The target is a phosphohistidine phosphatase from Cyclobacteriaceae, possibly one domain of the full protein: MKKIILVRHGKSAWDRPFLADHDRPLAERGLRDLPLMADRLVARMVKPSLFLSSSATRAVQTAEILANHFQYPLEEIQIEKNLYHSHPEIILKYLRMQKDKYDTILVFGHNPGFNDLIEYLGKPIDNLPTSGQCGFKFDTDHWSEISPNNASFWFIDYPKKKTR

The starting design is a 74-residue helical minibinder: MTAAERARARIRLHAEYVEENIEAIRRLKAQAGGMSDEERENSEERIEDHSSNARHNIDKFFDALDEYEREAAQ

Backbone model:
């Protein structure tokens, strides 16, 4: 059984209009929402074995916040330039290359690519909001074999989702 | 394929992705009537996401163009 959790970066800042899009950092709202969402993910008793992140500043900052909540070493976050605004096929390519010793991978990335990947894996959604989390399980022991045919929806969570 | 041919293919691919993001923005703006506050906020975030992705693909288009020019000069 292989598992992924797609973690969309937190709300990003637009207050520095000449920054390249890649370099826009988290906004105050993102910094406020992400620790709360990290706590909710920890409460699911998830044991992440790899953090795989887009190189965009907002994605790396999101990964670092969650890594601290999971006591995951920041230097072990795998940062990939090609995951910045990547298409579902590229996201799956990077997942399929991972070592089979990893059983649960958190992927930090962007919409619309994440919305498209979630639908491709068989879960119709409108939108995964910023700081949102969407999990899938794959009925295989090998990353190289993950596909829509062995994917099952696990959960979706996001800041404004009502919880009890 | 040669390196120049691969670079030319990437030029076209990134141009197509820019067009797809612009079309998605147009569709989202066309749906604006009758939205709840929650639906409007989601739509605005999606427009921002497509704008961000379009910027990324513009950058990648010019990266591929530079690579093509470099490889085609060999």
């Amino acid at each position: 059984m292989k598992k992924i959790i797609l973690v969309r970066h937190g709300k990003s800042a637009w207050d520095r209009p000449f920054l390249a899009d890649h370099d826009r950092p988290l906004a105050e709202r993102g910094l406020r929402d992400l620790p709360l969402m990290a706590d909710r993910l920890v409460a699911r008793m998830v044991k992440p074995s790899l953090f795989l992140s887009s190189s965009a500043t907002r994605a790396v900052q999101t990964a670092e916040i969650l890594a601290n909540h999971f006591q995951y070493p920041l230097e072990e976050i795998q940062i990939e330039k090609n995951l910045y605004h990547s298409h579902p096929e590229i996201i799956l390519k990077y997942l399929r290359m991972q070592k089979d010793k990893y059983d649960t991978i958190l992927v930090f990335g962007h919409n619309p690519g994440f919305n498209d990947l979630i639908e491709y894996l068989g879960k119709p959604i409108d939108n995964l909001p910023t700081s949102g989390q969407c999990g899938f399980k794959f009925d295989t022991d090998h990353w190289s074999e993950i596909s829509p045919n062995n994917a099952s929806f696990w959960f979706i969570d996001y800041p404004k989702k009502k919880t009890r | 394929m040669t390196a120049a041919e691969r670079a030319r293919a990437r030029i076209r691919l990134h141009a197509e992705y820019v067009e797809e993001n612009i079309e998605a923005i147009r569709r989202l703006k066309a749906q604006a009537g009758g939205m709840s506050d929650e639906e409007r906020e989601n739509s605005e975030e999606r427009i921002e996401d497509h704008s961000s992705n379009a910027r990324h693909n513009i950058d990648k288009f010019f990266d591929a163009l530079d690579e093509y020019e470099r490889e085609a000069a060999q």

The site is made largely of loops. The target's Tyr84, His85, His87 and Pro112 offer rings to lean against, Arg8, Lys11 and Lys160 supply positive charge, and Asp21, Asp116 and Asp126 supply negative charge. The binder's second helix makes most of the starting contacts, with Tyr17 reaching in from the first.

All structures and outcomes here are computed, and none has been measured in an experiment. Each step mutates the parent, meaning the best design so far, and is compared with it.

## Step 1: position 57

Q: The binder's Asn57 has no consistent partner on the target. What does mutating asparagine 57 to histidine do?

A: The prediction comes out about level, so the parent stays. The histidine finds no lasting partner either, although the binder's Tyr17 and Asn53 gain hydrogen bonds to target His87 and His85, respectively.

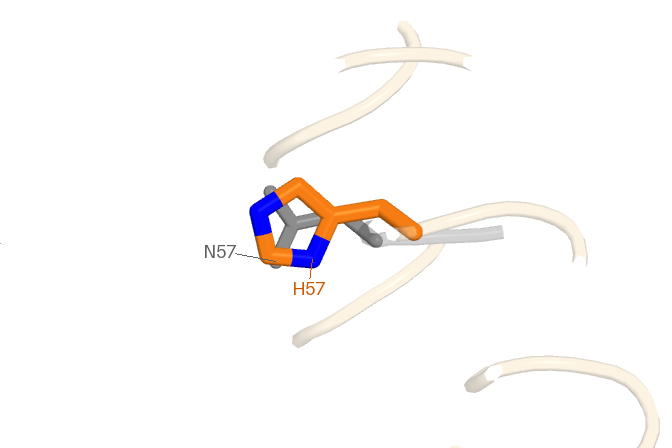
Asparagine 57 to histidine, with the old side chain gray and the new one orange; target residues, blue in these close-ups, are too distant to be drawn here. Throughout, dashed lines are the polar contacts of just the one model drawn; the text counts only contacts that most of the models share.

## Step 2: positions 17 and 46

Q: Binder Tyr17 rests against target His87, while binder Arg46 touches target Asn127 and hydrogen-bonds to the backbone of Asp126. How do tyrosine 17 to phenylalanine and arginine 46 to lysine fare together?

A: They come out behind in the prediction and are dropped. The binder cannot be placed reliably, leaving no contacts to show which mutation matters.

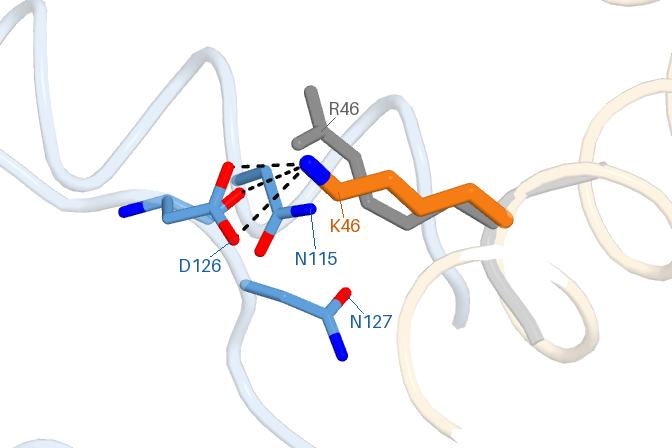
Arginine 46 to lysine, with target Asn115, Asp126 and Asn127.

## Step 3: positions 41 and 49

Q: Binder Glu41 forms salt bridges with target Arg29 and Lys160. Binder Asp49 forms one with target Arg8 and touches Asn111. What about glutamate 41 to tyrosine with aspartate 49 to isoleucine?

A: This variant lands far behind and is discarded. Its position on the target is uncertain. Removing acids that face positive residues is a plausible cause, though the blame cannot be divided.

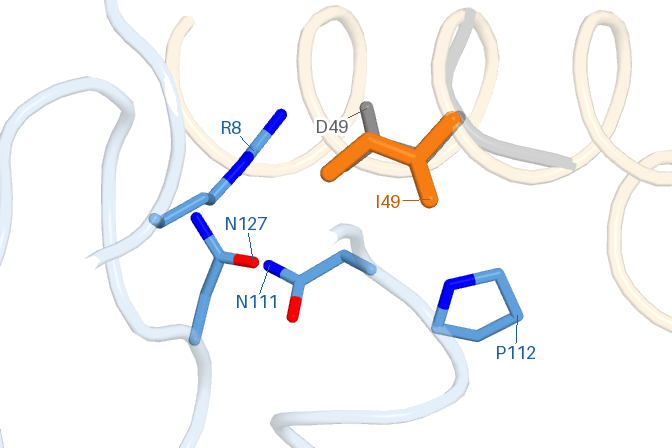
Aspartate 49 to isoleucine, overlaid on the parent's pose, with target Arg8, Asn111, Pro112 and Asn127.

## Step 4: positions 53 and 57

Q: Binder Asn53 lies against target His85 and Pro112, with a backbone hydrogen bond to His85, while binder Asn57 lacks a regular partner. What follows from asparagine 53 to serine plus asparagine 57 to histidine?

A: The pair comes out ahead in the prediction and becomes the parent. Ser53 still touches both target residues, and His57 now hydrogen-bonds to the backbone of target His85. The binder shifts: its Leu13 meets target His87, its Glu38 replaces Glu41 at target Lys160, and its Glu45 leaves target Arg8. Since His57 alone made little difference, the smaller serine may let the helix settle where the histidine can reach.

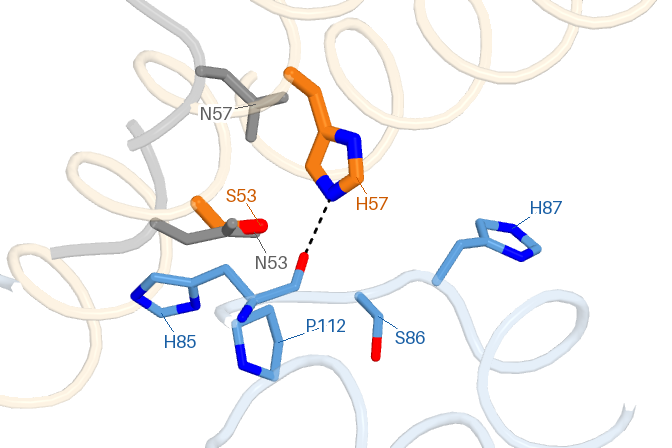
Asparagine 53 to serine and asparagine 57 to histidine, with target His85, Ser86, His87 and Pro112.

## Step 5: position 17

Q: Besides touching target His87, binder Tyr17 now hydrogen-bonds to target Asp116 and the backbone of Gly113. How does tyrosine 17 to phenylalanine do alone?

A: It falls behind the parent and is not kept. The ring still meets target His87, but both hydrogen bonds vanish with the hydroxyl, which probably explains the loss. Binder Leu13 also loses touch with His87.

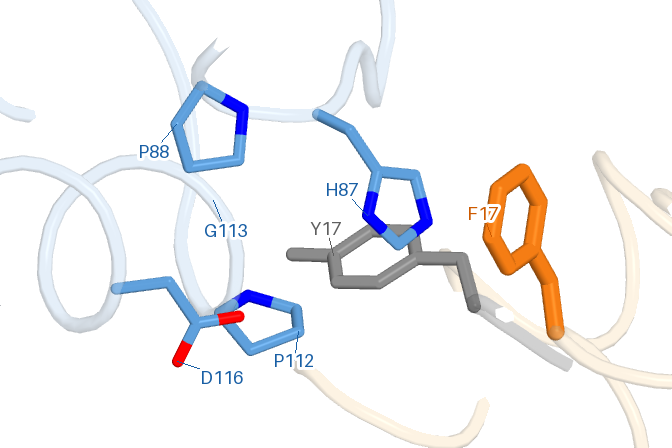
Tyrosine 17 to phenylalanine, with target His87, Pro88, Pro112, Gly113 and Asp116.

## Step 6: positions 17 and 46

Q: Binder Tyr17 has those same contacts, and binder Arg46 has added a salt bridge to its hydrogen bond with target Asp126. How do tyrosine 17 to phenylalanine and arginine 46 to lysine fare on this parent?

A: The prediction puts them far behind, and both are rejected. Phe17 again lacks the hydrogen bonds, and the binder moves. The drop exceeds that for phenylalanine alone, suggesting a cost from lysine here, but the contacts do not explain it: Lys46 keeps arginine's links to target Asp126 and Asn127.

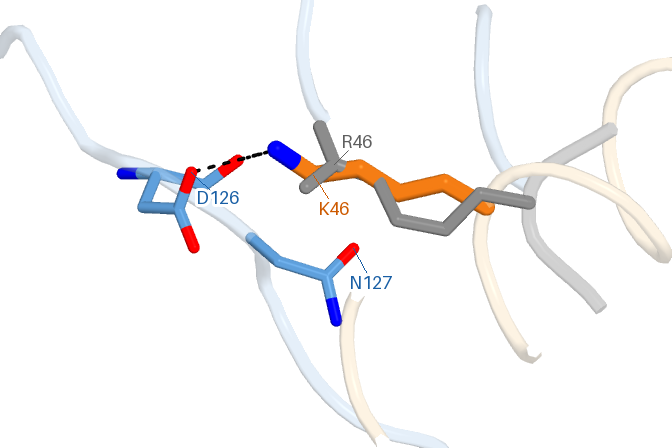
Arginine 46 to lysine, with target Asp126 and Asn127.

## Step 7: positions 38 and 45

Q: Binder Glu38 pairs with target Lys160, and binder Glu45 with target Lys11. What comes of glutamate 38 to histidine and glutamate 45 to proline?

A: The result is far behind, so the parent stands. No dependable binding arrangement emerges. Both negative charges are gone, and proline, lacking a backbone NH, may also disrupt the helix.

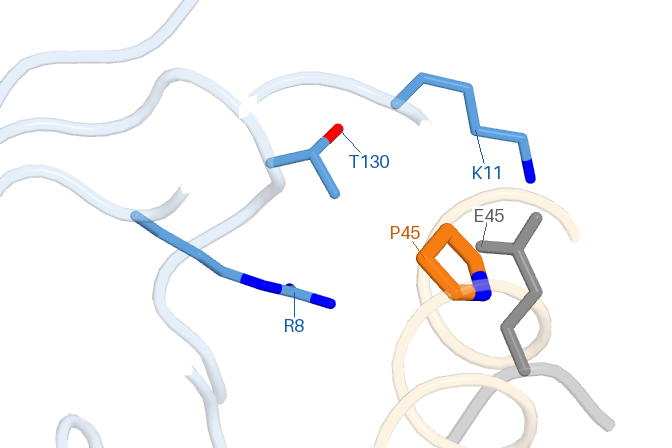
Glutamate 45 to proline, with target Arg8, Lys11 and Thr130.

## Step 8: position 52

Q: Binder Ser52 began with hydrogen bonds to target Asp21, Arg58 and His85, but now simply leans on His85. What does serine 52 to alanine do?

A: Alanine comes out far ahead in the prediction and is carried forward. It touches the same histidine, so the contacts alone do not explain the gain. Burying a hydroxyl without a partner is costly, and a nonpolar side chain probably suits this spot better.

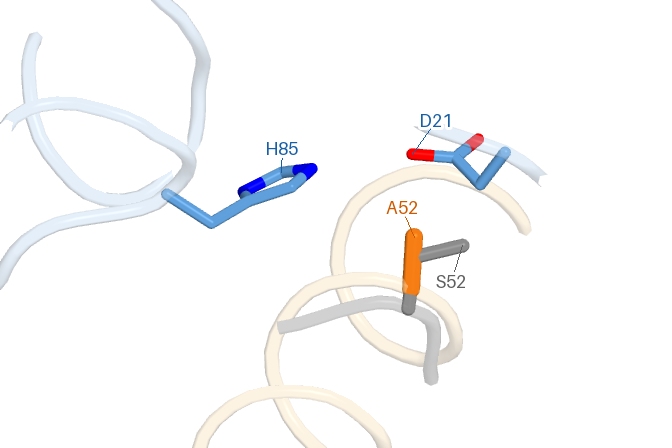
Serine 52 to alanine, with target Asp21 and His85.

## Step 9: positions 17 and 50

Q: Binder Tyr17 touches target His87 and hydrogen-bonds to Asp116, while binder His50 rests on target Pro112. What about tyrosine 17 to phenylalanine with histidine 50 to arginine?

A: Together they fall far behind and are set aside. Arg50 still reaches target Pro112, but Phe17 loses target Asp116, and binder Arg46 loses its hydrogen bond to target Asp126. The missing hydroxyl likely contributes; arginine 50's share is unknown.

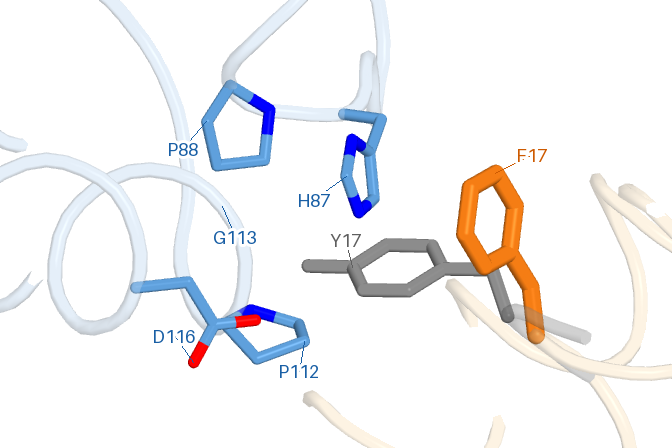
Tyrosine 17 to phenylalanine, with target His87, Pro88, Pro112, Gly113 and Asp116.

## Step 10: positions 46 and 48

Q: Binder Arg46 engages target Asp126 and Asn127, and binder Glu48 lies along target Trp14. How do arginine 46 to lysine and glutamate 48 to methionine fare?

A: They roughly tie with the parent, which stays. Lys46 retains only target Asn127, while Met48 keeps the Trp14 contact. Either both mutations are mild or their effects offset each other.

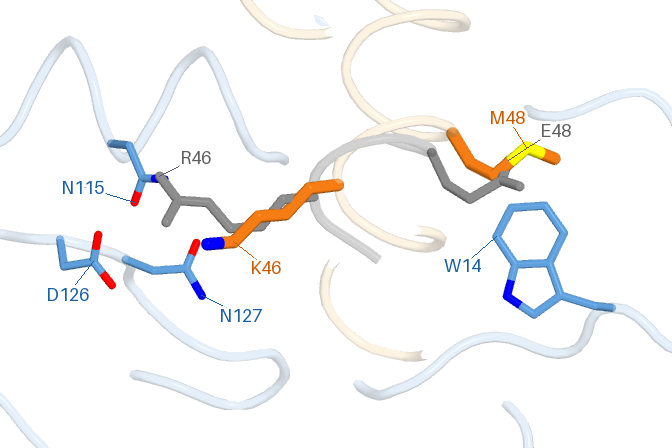
Arginine 46 to lysine and glutamate 48 to methionine, with target Trp14, Asn115, Asp126 and Asn127.

## Step 11: position 53

Q: Binder Ser53 sits against target His85 and Pro112. What happens with serine 53 to glutamine?

A: Glutamine comes out far behind in the prediction, and serine is retained. The variant has no trustworthy placement on the target. A longer side chain probably crowds this spot, echoing the improvement when serine replaced asparagine alongside His57.

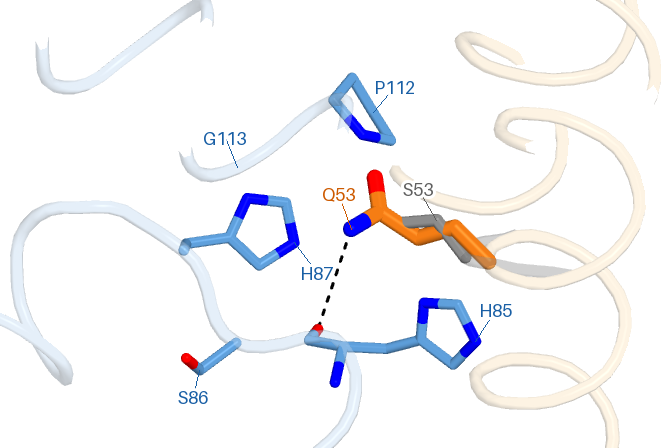
Serine 53 to glutamine, with target His85, Ser86, His87, Pro112 and Gly113.

## Step 12: positions 50 and 60

Q: Binder His50 contacts target Pro112, and binder Lys60 just grazes target Asn82. What do histidine 50 to leucine and lysine 60 to histidine do?

A: The prediction hardly moves, and the parent is unchanged. Leu50 covers the same proline, and His60 finds no regular partner. The nonpolar proline ring seems to accept leucine as readily as histidine.

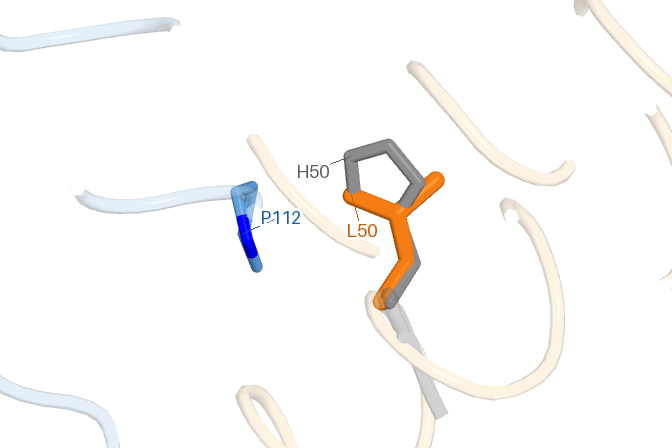
Histidine 50 to leucine, with target Pro112.

## Step 13: positions 50 and 57

Q: Binder His50 meets target Pro112, and binder His57 hydrogen-bonds to the backbone of target His85. What about histidine 50 to tyrosine with histidine 57 to leucine?

A: This combination ends up far behind and is dropped. Tyr50 keeps the proline contact, but Leu57 only brushes target His85, and binder Arg46 loses target Asn127. Leucine's side chain cannot hydrogen-bond, a likely cost, though tyrosine's bulk may matter too.

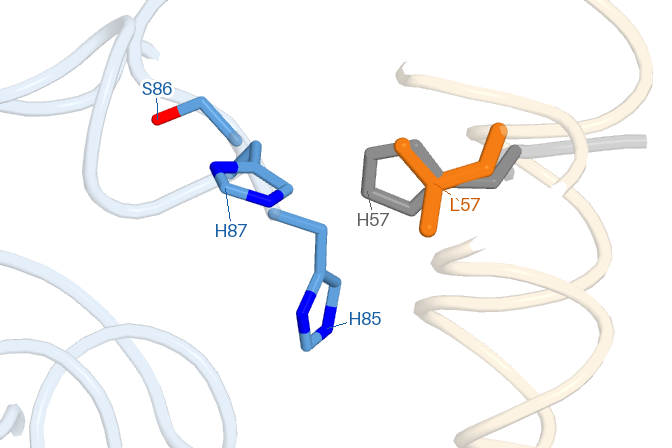
Histidine 57 to leucine, with target His85, Ser86 and His87.

## Step 14: positions 17 and 41

Q: Binder Tyr17 contacts target His87 and Asp116, and binder Glu41 now pairs with target Arg29. How do tyrosine 17 to leucine and glutamate 41 to leucine fare?

A: Far behind is the prediction, and neither is kept. Leu17 reaches only target His87, and Leu41 makes no lasting contact. Losing the hydrogen bond to target Asp116 fits the phenylalanine results, but the lost salt bridge could also contribute.

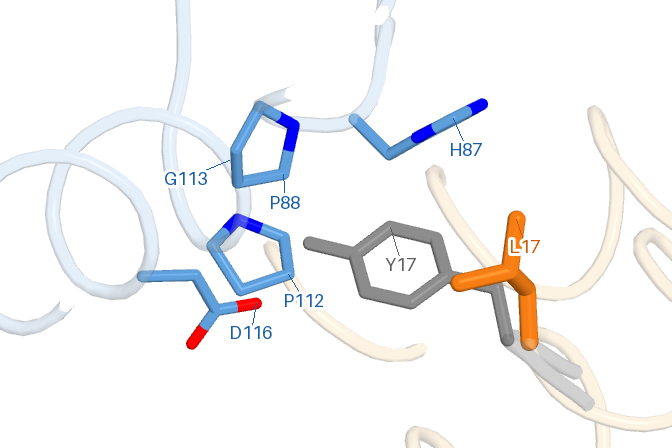
Tyrosine 17 to leucine, with target His87, Pro88, Pro112, Gly113 and Asp116.

## Step 15: positions 48 and 52

Q: Binder Glu48 lies against target Trp14, and binder Ala52 against target His85. What follows from glutamate 48 to lysine and alanine 52 to valine?

A: The variant comes out ahead and takes over as parent. Lys48 stays on the tryptophan, and Val52 touches target Asp21 as well as His85, while binder Ser53 loses His85. Valine may fill more space while staying nonpolar, and lysine's long, positively tipped chain may suit the aromatic ring. Neither is tested alone, so the credit stays with the pair.

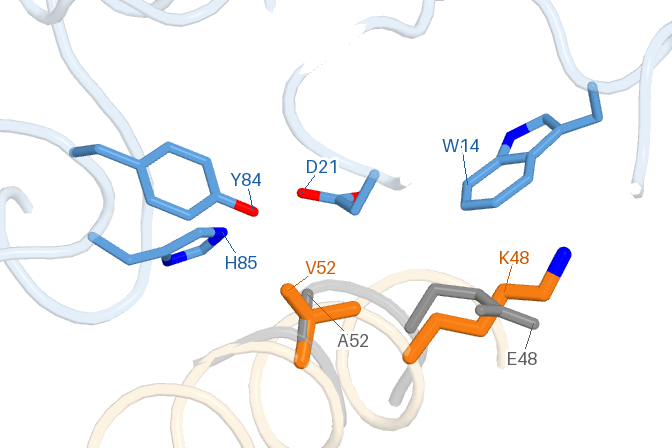
Alanine 52 to valine and glutamate 48 to lysine, with target Trp14, Asp21, Tyr84 and His85.

## Step 16: positions 45 and 46

Q: Binder Glu45 forms a salt bridge with target Lys11, and binder Arg46 engages target Asp126 and Asn127. What about glutamate 45 to histidine with arginine 46 to tyrosine?

A: They come out far behind in the prediction and are discarded. Where the binder sits becomes unclear. Replacing flexible charged side chains with rings probably sacrifices both salt bridges.

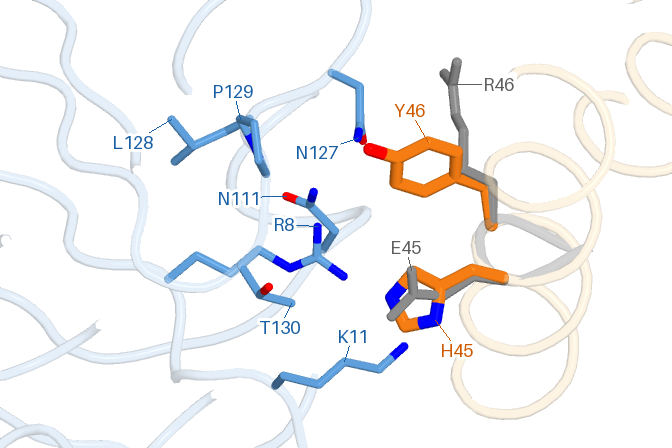
Arginine 46 to tyrosine and glutamate 45 to histidine, overlaid on the parent's pose, with target residues including Arg8, Lys11, Asn127 and Thr130.

## Step 17: positions 53 and 57

Q: Binder Ser53 touches target Pro112, while binder His57 bonds to the backbone of target His85 and leans on His87. How do serine 53 to glutamine and histidine 57 to asparagine fare?

A: The pair trails far behind, and the parent holds. Gln53 takes over the hydrogen bond to target His85 and also touches His87 and Pro112, while Asn57 bonds to His87. However, binder Leu13 loses target His87 and Glu89, and binder Tyr17 loses its bond to target Gly113. Glutamine may gain local contacts by pushing the first helix away, consistent with its poor showing alone.

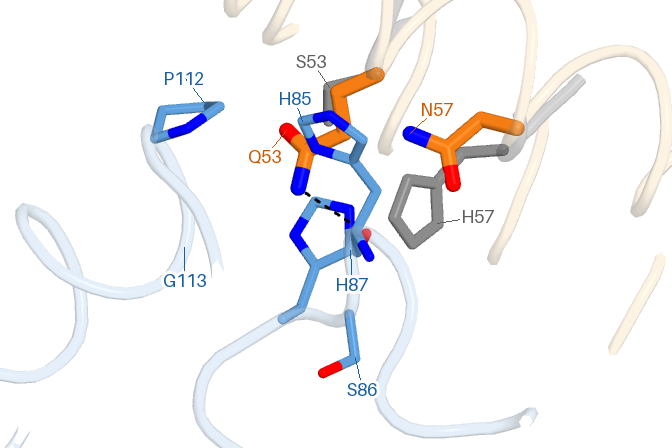
Serine 53 to glutamine and histidine 57 to asparagine, with target His85, Ser86, His87, Pro112 and Gly113.

## What this target wants

The best design is the one from step 15: MTAAERARARIRLHAEYVEENIEAIRRLKAQAGGMSDEERENSEERIKDHSVSARHHIDKFFDALDEYEREAAQ

It carries Lys48, Val52, Ser53 and His57, comes out far ahead of the starting design, and has a confidently predicted interface.

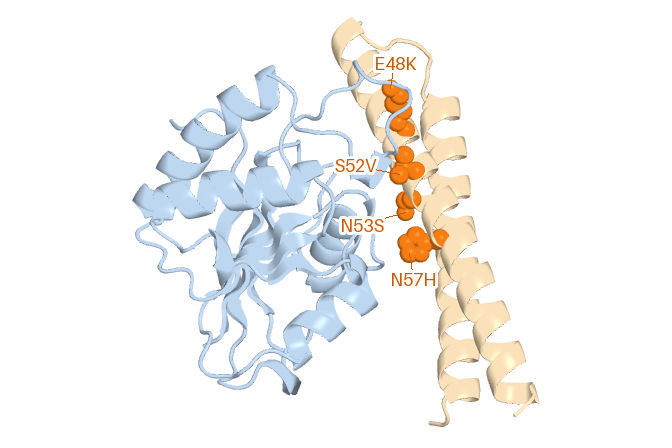
The final complex, with the target pale blue, the binder pale orange and side chains that differ from the start as orange spheres.

The predictions favor tyrosine at binder position 17, with its ring against target His87 and its hydroxyl reaching Asp116 and Gly113. On the second helix, they favor a compact nonpolar residue at 52 and a small one at 53, combined with histidine at 57 to bond to the target's His85 backbone. The binder's Leu13 and His56, never mutated, add contacts around target His87 and Tyr84, respectively.

The favored design also matches charges: binder Glu38, Glu45 and Asp49 face target Lys160, Lys11 and Arg8, and binder Arg46 faces target Asp126. That evidence is less direct, since the mutations at these positions all came in pairs. There appears to be more freedom at binder position 48, where long side chains lie along target Trp14, and at 50, where histidine or leucine covers target Pro112.

The predictions argue against removing the Tyr17 hydroxyl, leaving an unpartnered hydroxyl at 52 or putting glutamine at 53. More tentatively, they disfavor leucine at 57, proline within the second helix, and trading the binder's salt bridges for uncharged side chains.